A binder for this site on the fungal phytanoyl-CoA dioxygenase domain-containing protein 1 faced a mixed chemical problem. The surface offered backbone groups able to form hydrogen bonds, nonpolar side chains that could be shielded from water, and charges of both signs, all close together.

The target sequence was: MVICKQPEIGGAVPPHQDSTFLYTSPPSAVGFWYALEDATLANGCLSFLPGSHRWAPVEKRLVRGPGATGTEMVDNDGPRFPDGRVGERRPQGPGGGDAAYVPAEVKAGDLVLIHGNVLHKSERNTSSKGRIIYTFHIIEGEGTEYDRRNWLQPPEQGFTKLYA

The starting design, an 88-residue minibinder, was: MLVSVSLEKNEDGDPALVIRFSDGPESAARKRQRRLERLGFEVRAGRDDDGNYYAEIILRNREDFRRFLANLHKVSRYGALVIRAARQ

The two are predicted to dock like this:
Amino acid sequence: MVICKQPEIGGAVPPHQDSTFLYTSPPSAVGFWYALEDATLANGCLSFLPGSHRWAPVEKRLVRGPGATGTEMVDNDGPRFPDGRVGERRPQGPGGGDAAYVPAEVKAGDLVLIHGNVLHKSERNTSSKGRIIYTFHIIEGEGTEYDRRNWLQPPEQGFTKLYA
Amino acid sequence: MLVSVSLEKNEDGDPALVIRFSDGPESAARKRQRRLERLGFEVRAGRDDDGNYYAEIILRNREDFRRFLANLHKVSRYGALVIRAARQ
């Protein structure tokens, strides 16, 4: 069986940006979220804050804690947007708040590409059934630098390349 | 707006991934076409059997695919793309 729900920062999934955890300088992460079953509000589909990848800076980083034991959220001293941009102005009113999250219900076989800076969360699974997904991330290997402080580090031979 | 992916092959059997953005209205699809062309994609435009206008990008090689991922923040104003398989 494939992992039913990827554990992110302790299970229940508050709003987050994937580049906080898979930081490159500048940010380059793209999430691949493949639904192996229908994903609905009842079983924990994704919800996105539309457009937030353009105005929500990556302000924090999840790094290895002191002595490489555990993790720590620290301030990001590197680029906060792809291409070193300063970002767009945050929308005022409902478009910038929690009520602006939009569920992304999908059918089995659909793929959701997730920009590394978009604010998103996973809805709570209130059904009595698990939800099967397959997920992974791609980062740019050229023109960026993967942060050595990131919690996730490649093996000795490096991350798997998408192209040889 | 609906996003779908399909596989095409040319006369020599070389594969290409086609990502179609079906906006519906012609003006929206033409605006998307221009934006995608400015990003350096090979773009085709058309109208589907339901009358919806679309723009689609053709990804033929590694560099095309890298360009797509590197520009996802510009390709998707939403920040996410829900992509349906062509054989739904």
């Amino acid at each position: 069986m494939v992992i039913c729900k990827q554990p992110e920062i302790g299970g229940a999934v508050p709003p987050h940006q994937d580049s906080t955890f898979l930081y490159t300088s500048p940010p380059s992460a793209v999430g691949f979220w493949y639904a192996l079953e229908d994903a609905t509000l009842a079983n924990g589909c994704l919800s996105f804050l539309p457009g937030s990848h353009r105005w929500a800076p990556v302000e924090k980083r999840l790094v290895r804690g002191p002595g490489a034991t555990g993790t720590e959220m620290v301030d990001n001293d590197g680029p906060r947007f792809p291409d070193g941009r300063v970002g767009e102005r945050r929308p005022q009113g409902p478009g910038g708040g929690d009520a602006a999250y939009v569920p992304a219900e999908v059918k089995a076989g659909d793929l959701v590409l997730i920009h590394g800076n978009v604010l998103h969360k996973s809805e709570r699974n209130t059904s009595s059934k698990g939800r099967i997904i397959y997920t992974f991330h791609i980062i740019e290997g050229e023109g960026t630098e993967y942060d050595r402080r990131n919690w996730l580090q490649p093996p000795e031979q490096g991350f798997t390349k998408l192209y040889a | 707006m609906l996003v779908s992916v399909s596989l095409e092959k040319n006369e020599d059997g070389d594969p290409a991934l086609v990502i179609r953005f079906s906006d519906g209205p012609e003006s929206a699809a033409r605006k998307r076409q221009r934006r995608l062309e400015r990003l350096g994609f090979e773009v085709r435009a058309g109208r589907d059997d339901d009358g919806n206008y679309y723009a689609e990008i053709i990804l033929r090689n590694r560099e095309d695919f890298r360009r797509f991922l590197a520009n996802l923040h510009k390709v998707s104003r939403y920040g996410a793309l829900v992509i349906r398989a062509a054989r739904q």

All structures and binding changes described here were computational predictions, not experimental observations. Initially, the binder's second helix lay against target V30, F32 and Y163, the following loop crossed target F48 and P50, and its fifth strand paired with target L111 and L113. Each trial mutated the current lead, the best binder up to that point.

## Trial 1

The predicted effect of R to A at position 62, R to E at position 77 and L to E at position 81 was a large reduction in binding. Binder R62 had formed a salt bridge with target E142, R77 had sat near the like-charged target R54, and L81 had rested on target L113. The variant could not be placed reliably. Burying a carboxylate at position 81 was a plausible cost, although no mutation was isolated.

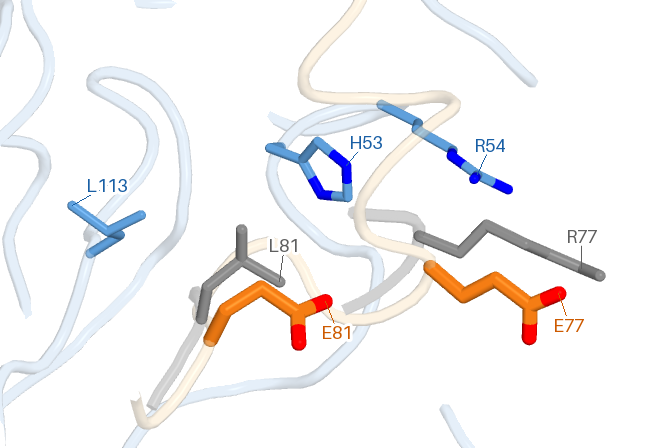
R to E at position 77 and L to E at position 81, with old side chains gray, new ones orange, and target H53, R54 and L113 blue. Each close-up shows one of several predicted models, with close polar atoms joined by dashes; the text follows the consensus of the predictions, so the two can differ.

## Trial 2

Owing to G to Y at position 79, the modelled complex weakened greatly. This loop glycine had made a backbone hydrogen bond with target H115, and no dependable arrangement emerged without it. The loop probably needed either the small size of glycine or its unusual backbone freedom.

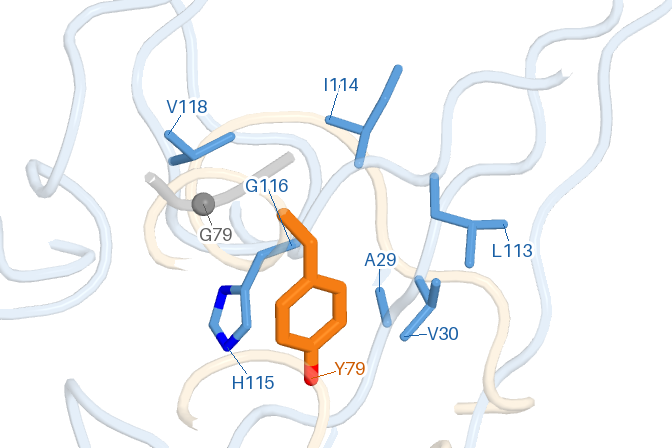
G to Y at position 79, overlaid on the earlier pose, with target V30, L113, H115 and V118.

## Trial 3

With H to D at position 73, L to M at position 81 and V to A at position 82, predicted binding trailed that of the current lead. In the helix, D73 kept the histidine's contacts and added a salt bridge to target R85. In the strand, M81 retained its backbone bond to target L113 but lost the packing, while A82 scarcely reached target V106 and V112, which valine had covered. Poorer nonpolar contact may have outweighed the new charge pair.

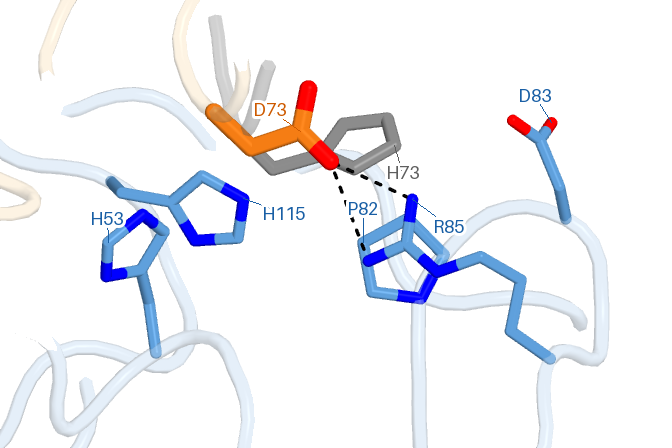
H to D at position 73, with target H53, D83, R85 and H115.

## Trial 4

Once R to M at position 62 and F to Y at position 65 were introduced, the design became a much weaker binder in the prediction. Methionine could not reproduce the salt bridge to target E142, and tyrosine added a hydroxyl to a ring that had lain against target L162 and Y163. Either helix mutation could have been responsible, and the new geometry was uncertain.

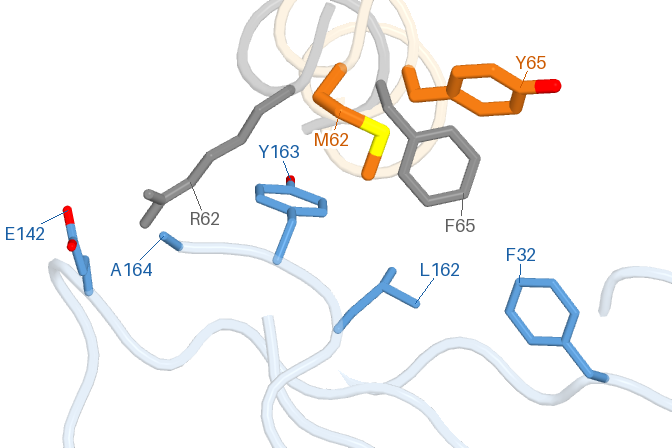
R to M at position 62 and F to Y at position 65, with target E142, L162 and Y163.

## Trial 5

The computed effect of R to K at position 66 was a reduction in binding. From the helix, arginine had paired with both target E140 and E142. Lysine kept only the E142 bridge and leaned on target Y163, suggesting that the broad guanidinium group served these acids better than a compact amine.

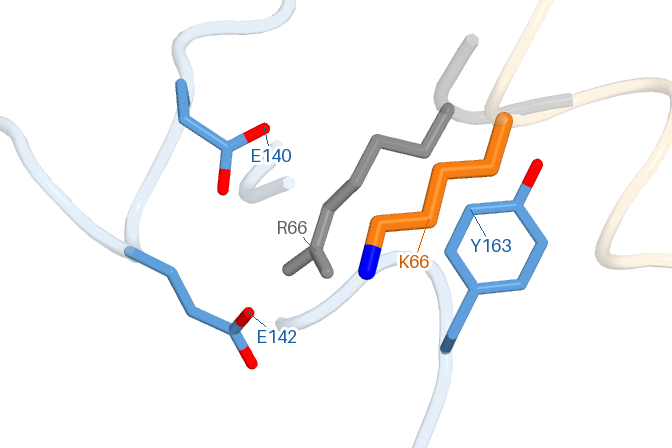
R to K at position 66, with target E140, E142 and Y163.

## Trial 6

Owing to N to L at position 61 and H to V at position 73, the predicted complex weakened. Binder N61, in a loop, had only grazed target Y163, whereas H73 had engaged target H53 and H115. The new contacts could not be assigned, but the poor helix propensity of valine may have contributed.

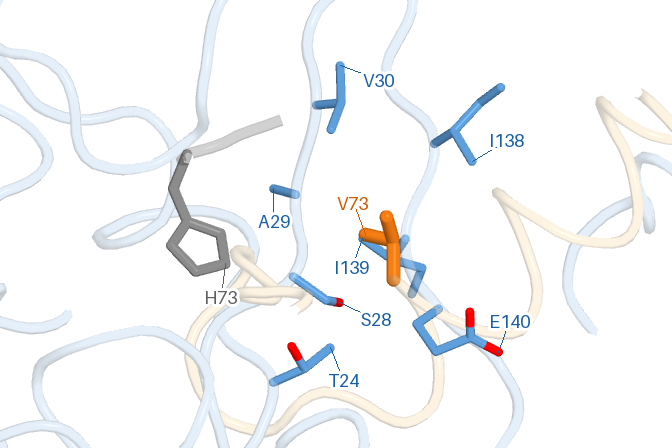
H to V at position 73, overlaid on the earlier pose, with target T24, V30, I138 and E140.

## Trial 7

With H to D at position 73 alone, predicted binding surpassed that of the current lead, and the mutation was carried forward. Aspartate exchanged the contacts with target H53 and H115 for a salt bridge to target R85, and binder R77 no longer lay close to target R54. Better charge matching was the likely benefit. By comparison, the loss in trial 3 pointed to the strand mutations.

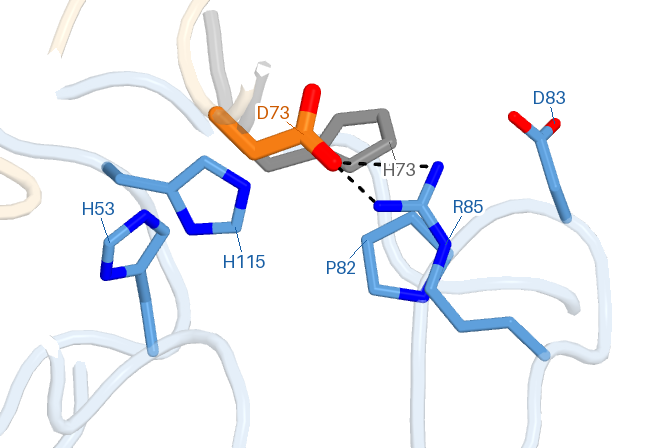
H to D at position 73, with target H53, P82, D83, R85 and H115.

## Trial 8

Once I to R at position 83 was introduced, the design was expected to bind far more weakly. This strand isoleucine had hydrogen-bonded to the backbone of target L111 and nestled against target L111 and L113. The variant found no convincing placement, presumably because a long, charged side chain suited these leucines poorly.

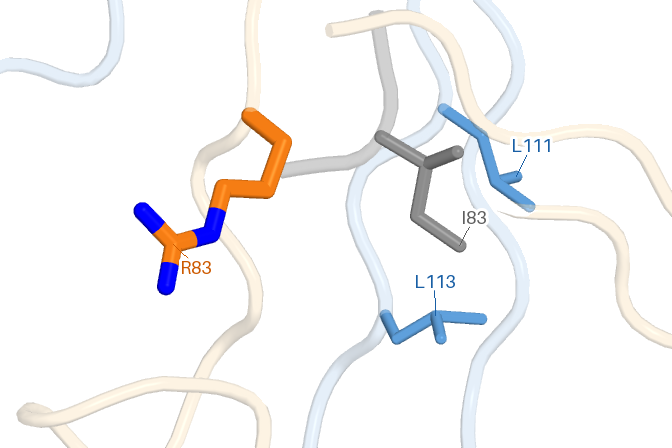
I to R at position 83, with target L111 and L113.

## Trial 9

The modelled effect of Y to A at position 78 and G to Q at position 79 was a sharp reduction in binding. Alanine removed a ring that had covered target F48 and P50, while glutamine added bulk where the loop met target H115. The bound structure was unresolved, but trial 2 suggested that losing glycine might have been sufficient.

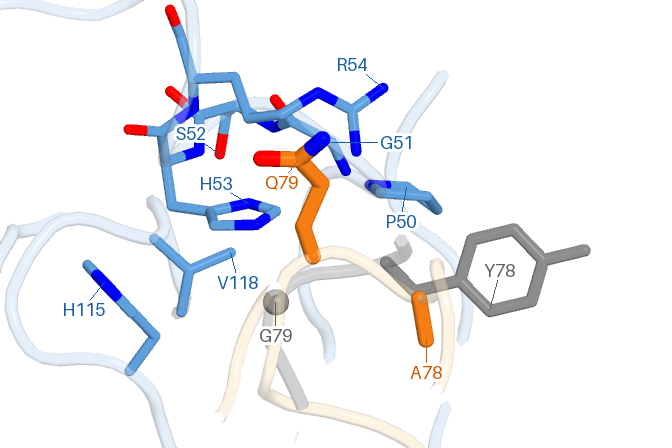
Y to A at position 78 and G to Q at position 79, overlaid on the earlier pose, with target P50, G51 and H115.

## Trial 10

Owing to D to S at position 73 and I to M at position 83, the computed complex weakened severely. Serine lacked the charge that had paired with target R85, and flexible methionine replaced a branched side chain beside target L111 and L113. Without a trustworthy structure or separate variants, these possible costs could not be distinguished.

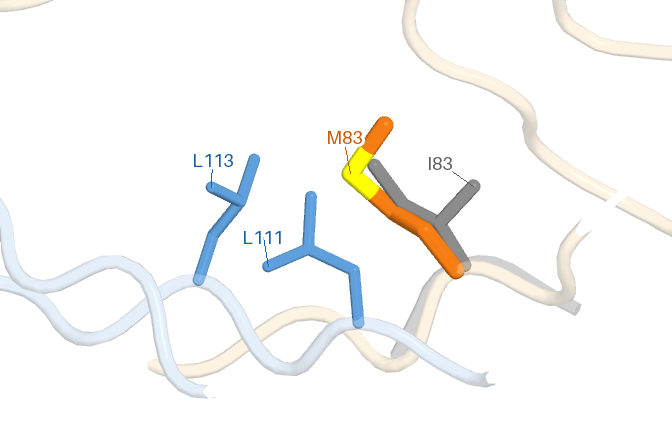
I to M at position 83, with target L111 and L113.

## Trial 11

With Y to D at position 78 and A to V at position 85, predicted binding exceeded that of the current lead, and both mutations were kept. In the loop, D78 gave up target F48 but preserved contact with target P50 and the backbone bond to target G51. In the strand, V85 made a backbone hydrogen bond to target D110, which alanine had only brushed.

Elsewhere, binder K74 gained a salt bridge to target D83 and binder L72 reached target L113, although binder D73 also approached that acid and binder R62, S76 and V82 lost contacts. The benefit may have arisen from this broader resettling, and neither mutation could be credited alone.

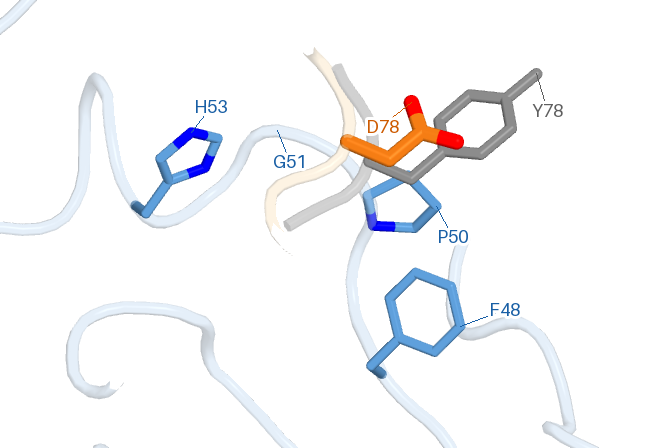
Y to D at position 78, with target F48, P50, G51 and H53.

## Trial 12

Once R to E at position 77 and A to V at position 80 were introduced, predicted binding was neither tighter nor weaker, and the current lead stood. Loop residue E77 removed the like-charge pairing with target R54 but also lost the backbone bond to it. Strand residue V80 kept target F48 and I114 and added target V118, while binder V85 lost its bond to target D110. Gains and losses apparently cancelled.

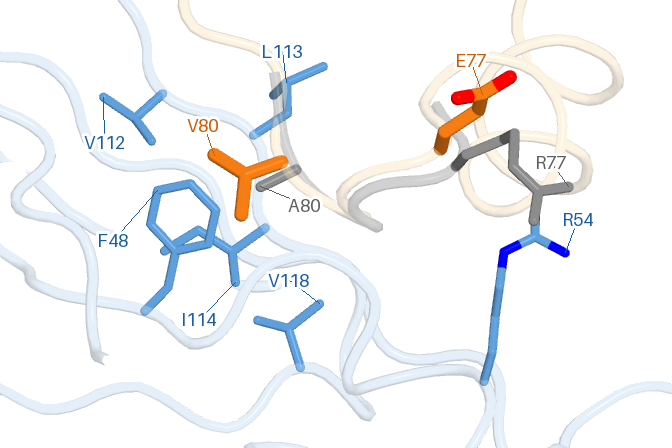
A to V at position 80 and R to E at position 77, with target F48, R54, I114 and V118.

## Trial 13

The predicted effect of I to V at position 83 was neutral, and the mutation was not retained. Valine preserved the backbone bond and packing with target L111 but fell short of target L113. Binder R84 gained contact with target D110 as binder R62 lost a bond to target A164. A smaller branched residue thus seemed adequate.

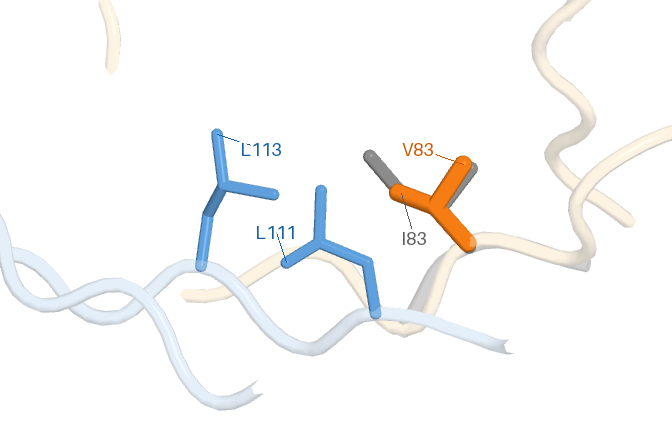
I to V at position 83, with target L111 and L113.

## Trial 14

Owing to F to R at position 68, L to N at position 81 and I to D at position 83, the modelled complex weakened drastically. The original helix and strand residues had all met target L111 or L113. No credible binding mode remained, consistent with the cost of stripping water from polar groups against a nonpolar surface.

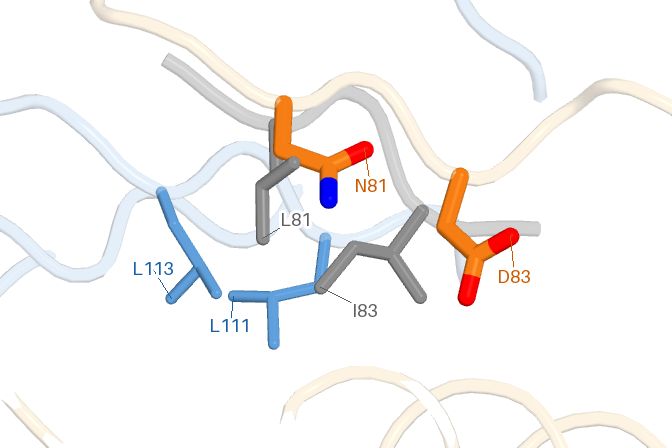
I to D at position 83 and L to N at position 81, with target L111 and L113.

## Trial 15

With G to M at position 79 and R to Y at position 87, computed binding fell far behind that of the current lead. Tyrosine could not maintain the terminal loop's salt bridge to target D110, and the glycine beside target H115 was again replaced. The variant's position was uncertain, although crowding at position 79 would have fitted the earlier results.

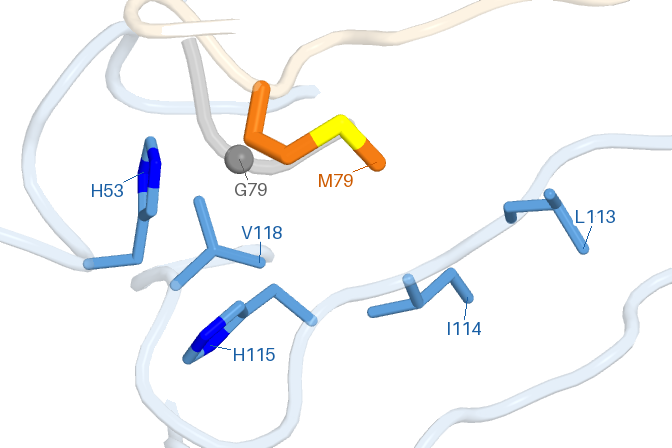
G to M at position 79, with target H53, I114, H115 and V118.

## Trial 16

Once L to F at position 81 and V to Y at position 85 were introduced, the design became a far weaker predicted binder. F81 kept the backbone bond to target L113 and added packing there, but Y85 lost the bond to target D110. The links from binder R87 to target D110 and from binder D73 to target H53 also disappeared. One or both rings may have been too bulky for the strand.

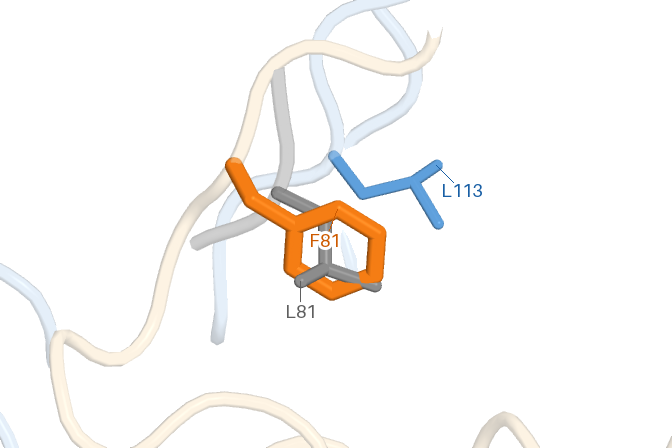
L to F at position 81, with target L113.

## Trial 17

The computed effect of D to I at position 23, R to E at position 77 and A to V at position 80 was an improvement in binding, and all three were carried forward. Here E77 kept the backbone bond to target R54 without the repulsion, and V80 lay against target F48 and I114. Binder V82 and R84 gained packing, while V85 and R87 lost their bonds to target D110. Only position 23, in the second strand, distinguished this variant from that of trial 12. It made no steady target contact before or after, so direct contacts did not explain its contribution.

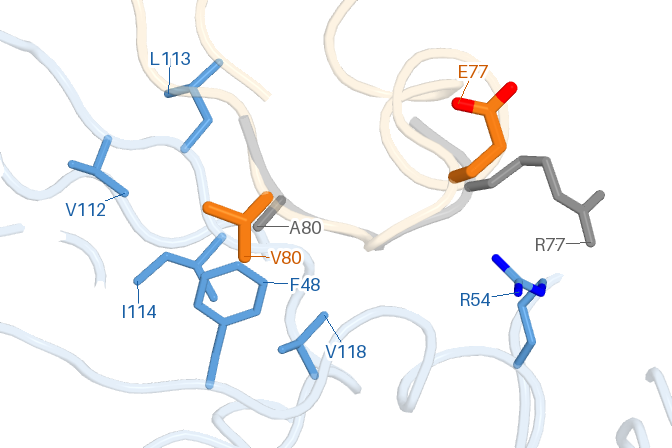
A to V at position 80 and R to E at position 77, with target F48, R54 and I114.

## Trial 18

With I to L at position 19, predicted binding resembled that of the current lead, which was retained. Neither side chain at this second-strand position consistently touched the target, so the exchange of isomers probably left the interface undisturbed.

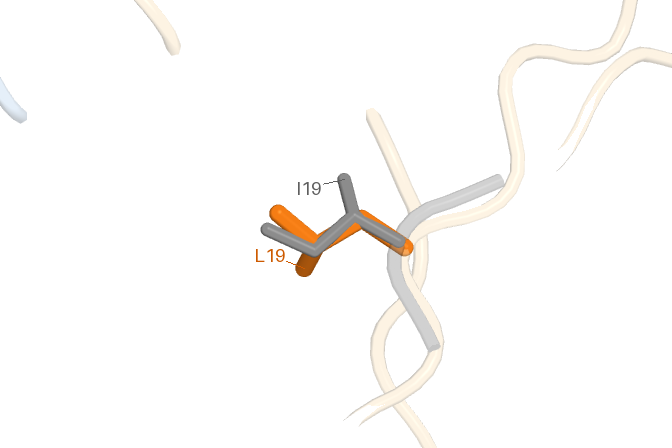
I to L at position 19, with no target residue near enough to be drawn.

## The final design and the demands of the site

The best design came from trial 17 and was predicted to bind far better than the start, with a confidently modelled interface. Its new residues were I23, D73, E77, D78, V80 and V85.

Its sequence was: MLVSVSLEKNEDGDPALVIRFSIGPESAARKRQRRLERLGFEVRAGRDDDGNYYAEIILRNREDFRRFLANLDKVSEDGVLVIRVARQ

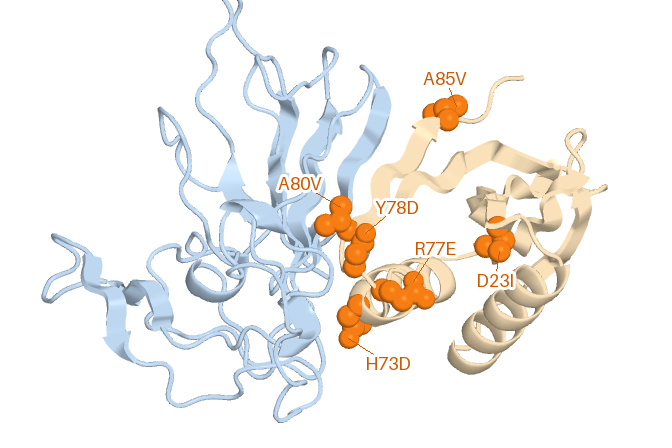
The final complex, with the target pale blue, the binder pale orange and the side chains that differ from the start as orange spheres.

The predictions favored a loop and strand that paired binder positions 78, 79, 81 and 83 with the backbone of target G51, H115, L113 and L111. They favored glycine at position 79 and moderate aliphatic side chains from 80 to 83, with isoleucine or valine at 83, whereas position 78 needed no ring. Binder F68, L69 and L72 completed the nonpolar face over target V30, F32 and L113.

Around this core, the predictions favored arginine at position 66 near target E140 and aspartate at 73, although the latter's bridge to target R85 was absent from the final model. The best design also set K74 against target D83, R84 against target D110 and R62 against target Y163. They disfavored variants that replaced G79, put charged residues against target L111 and L113, or carried aromatic rings at positions 81 and 85 together.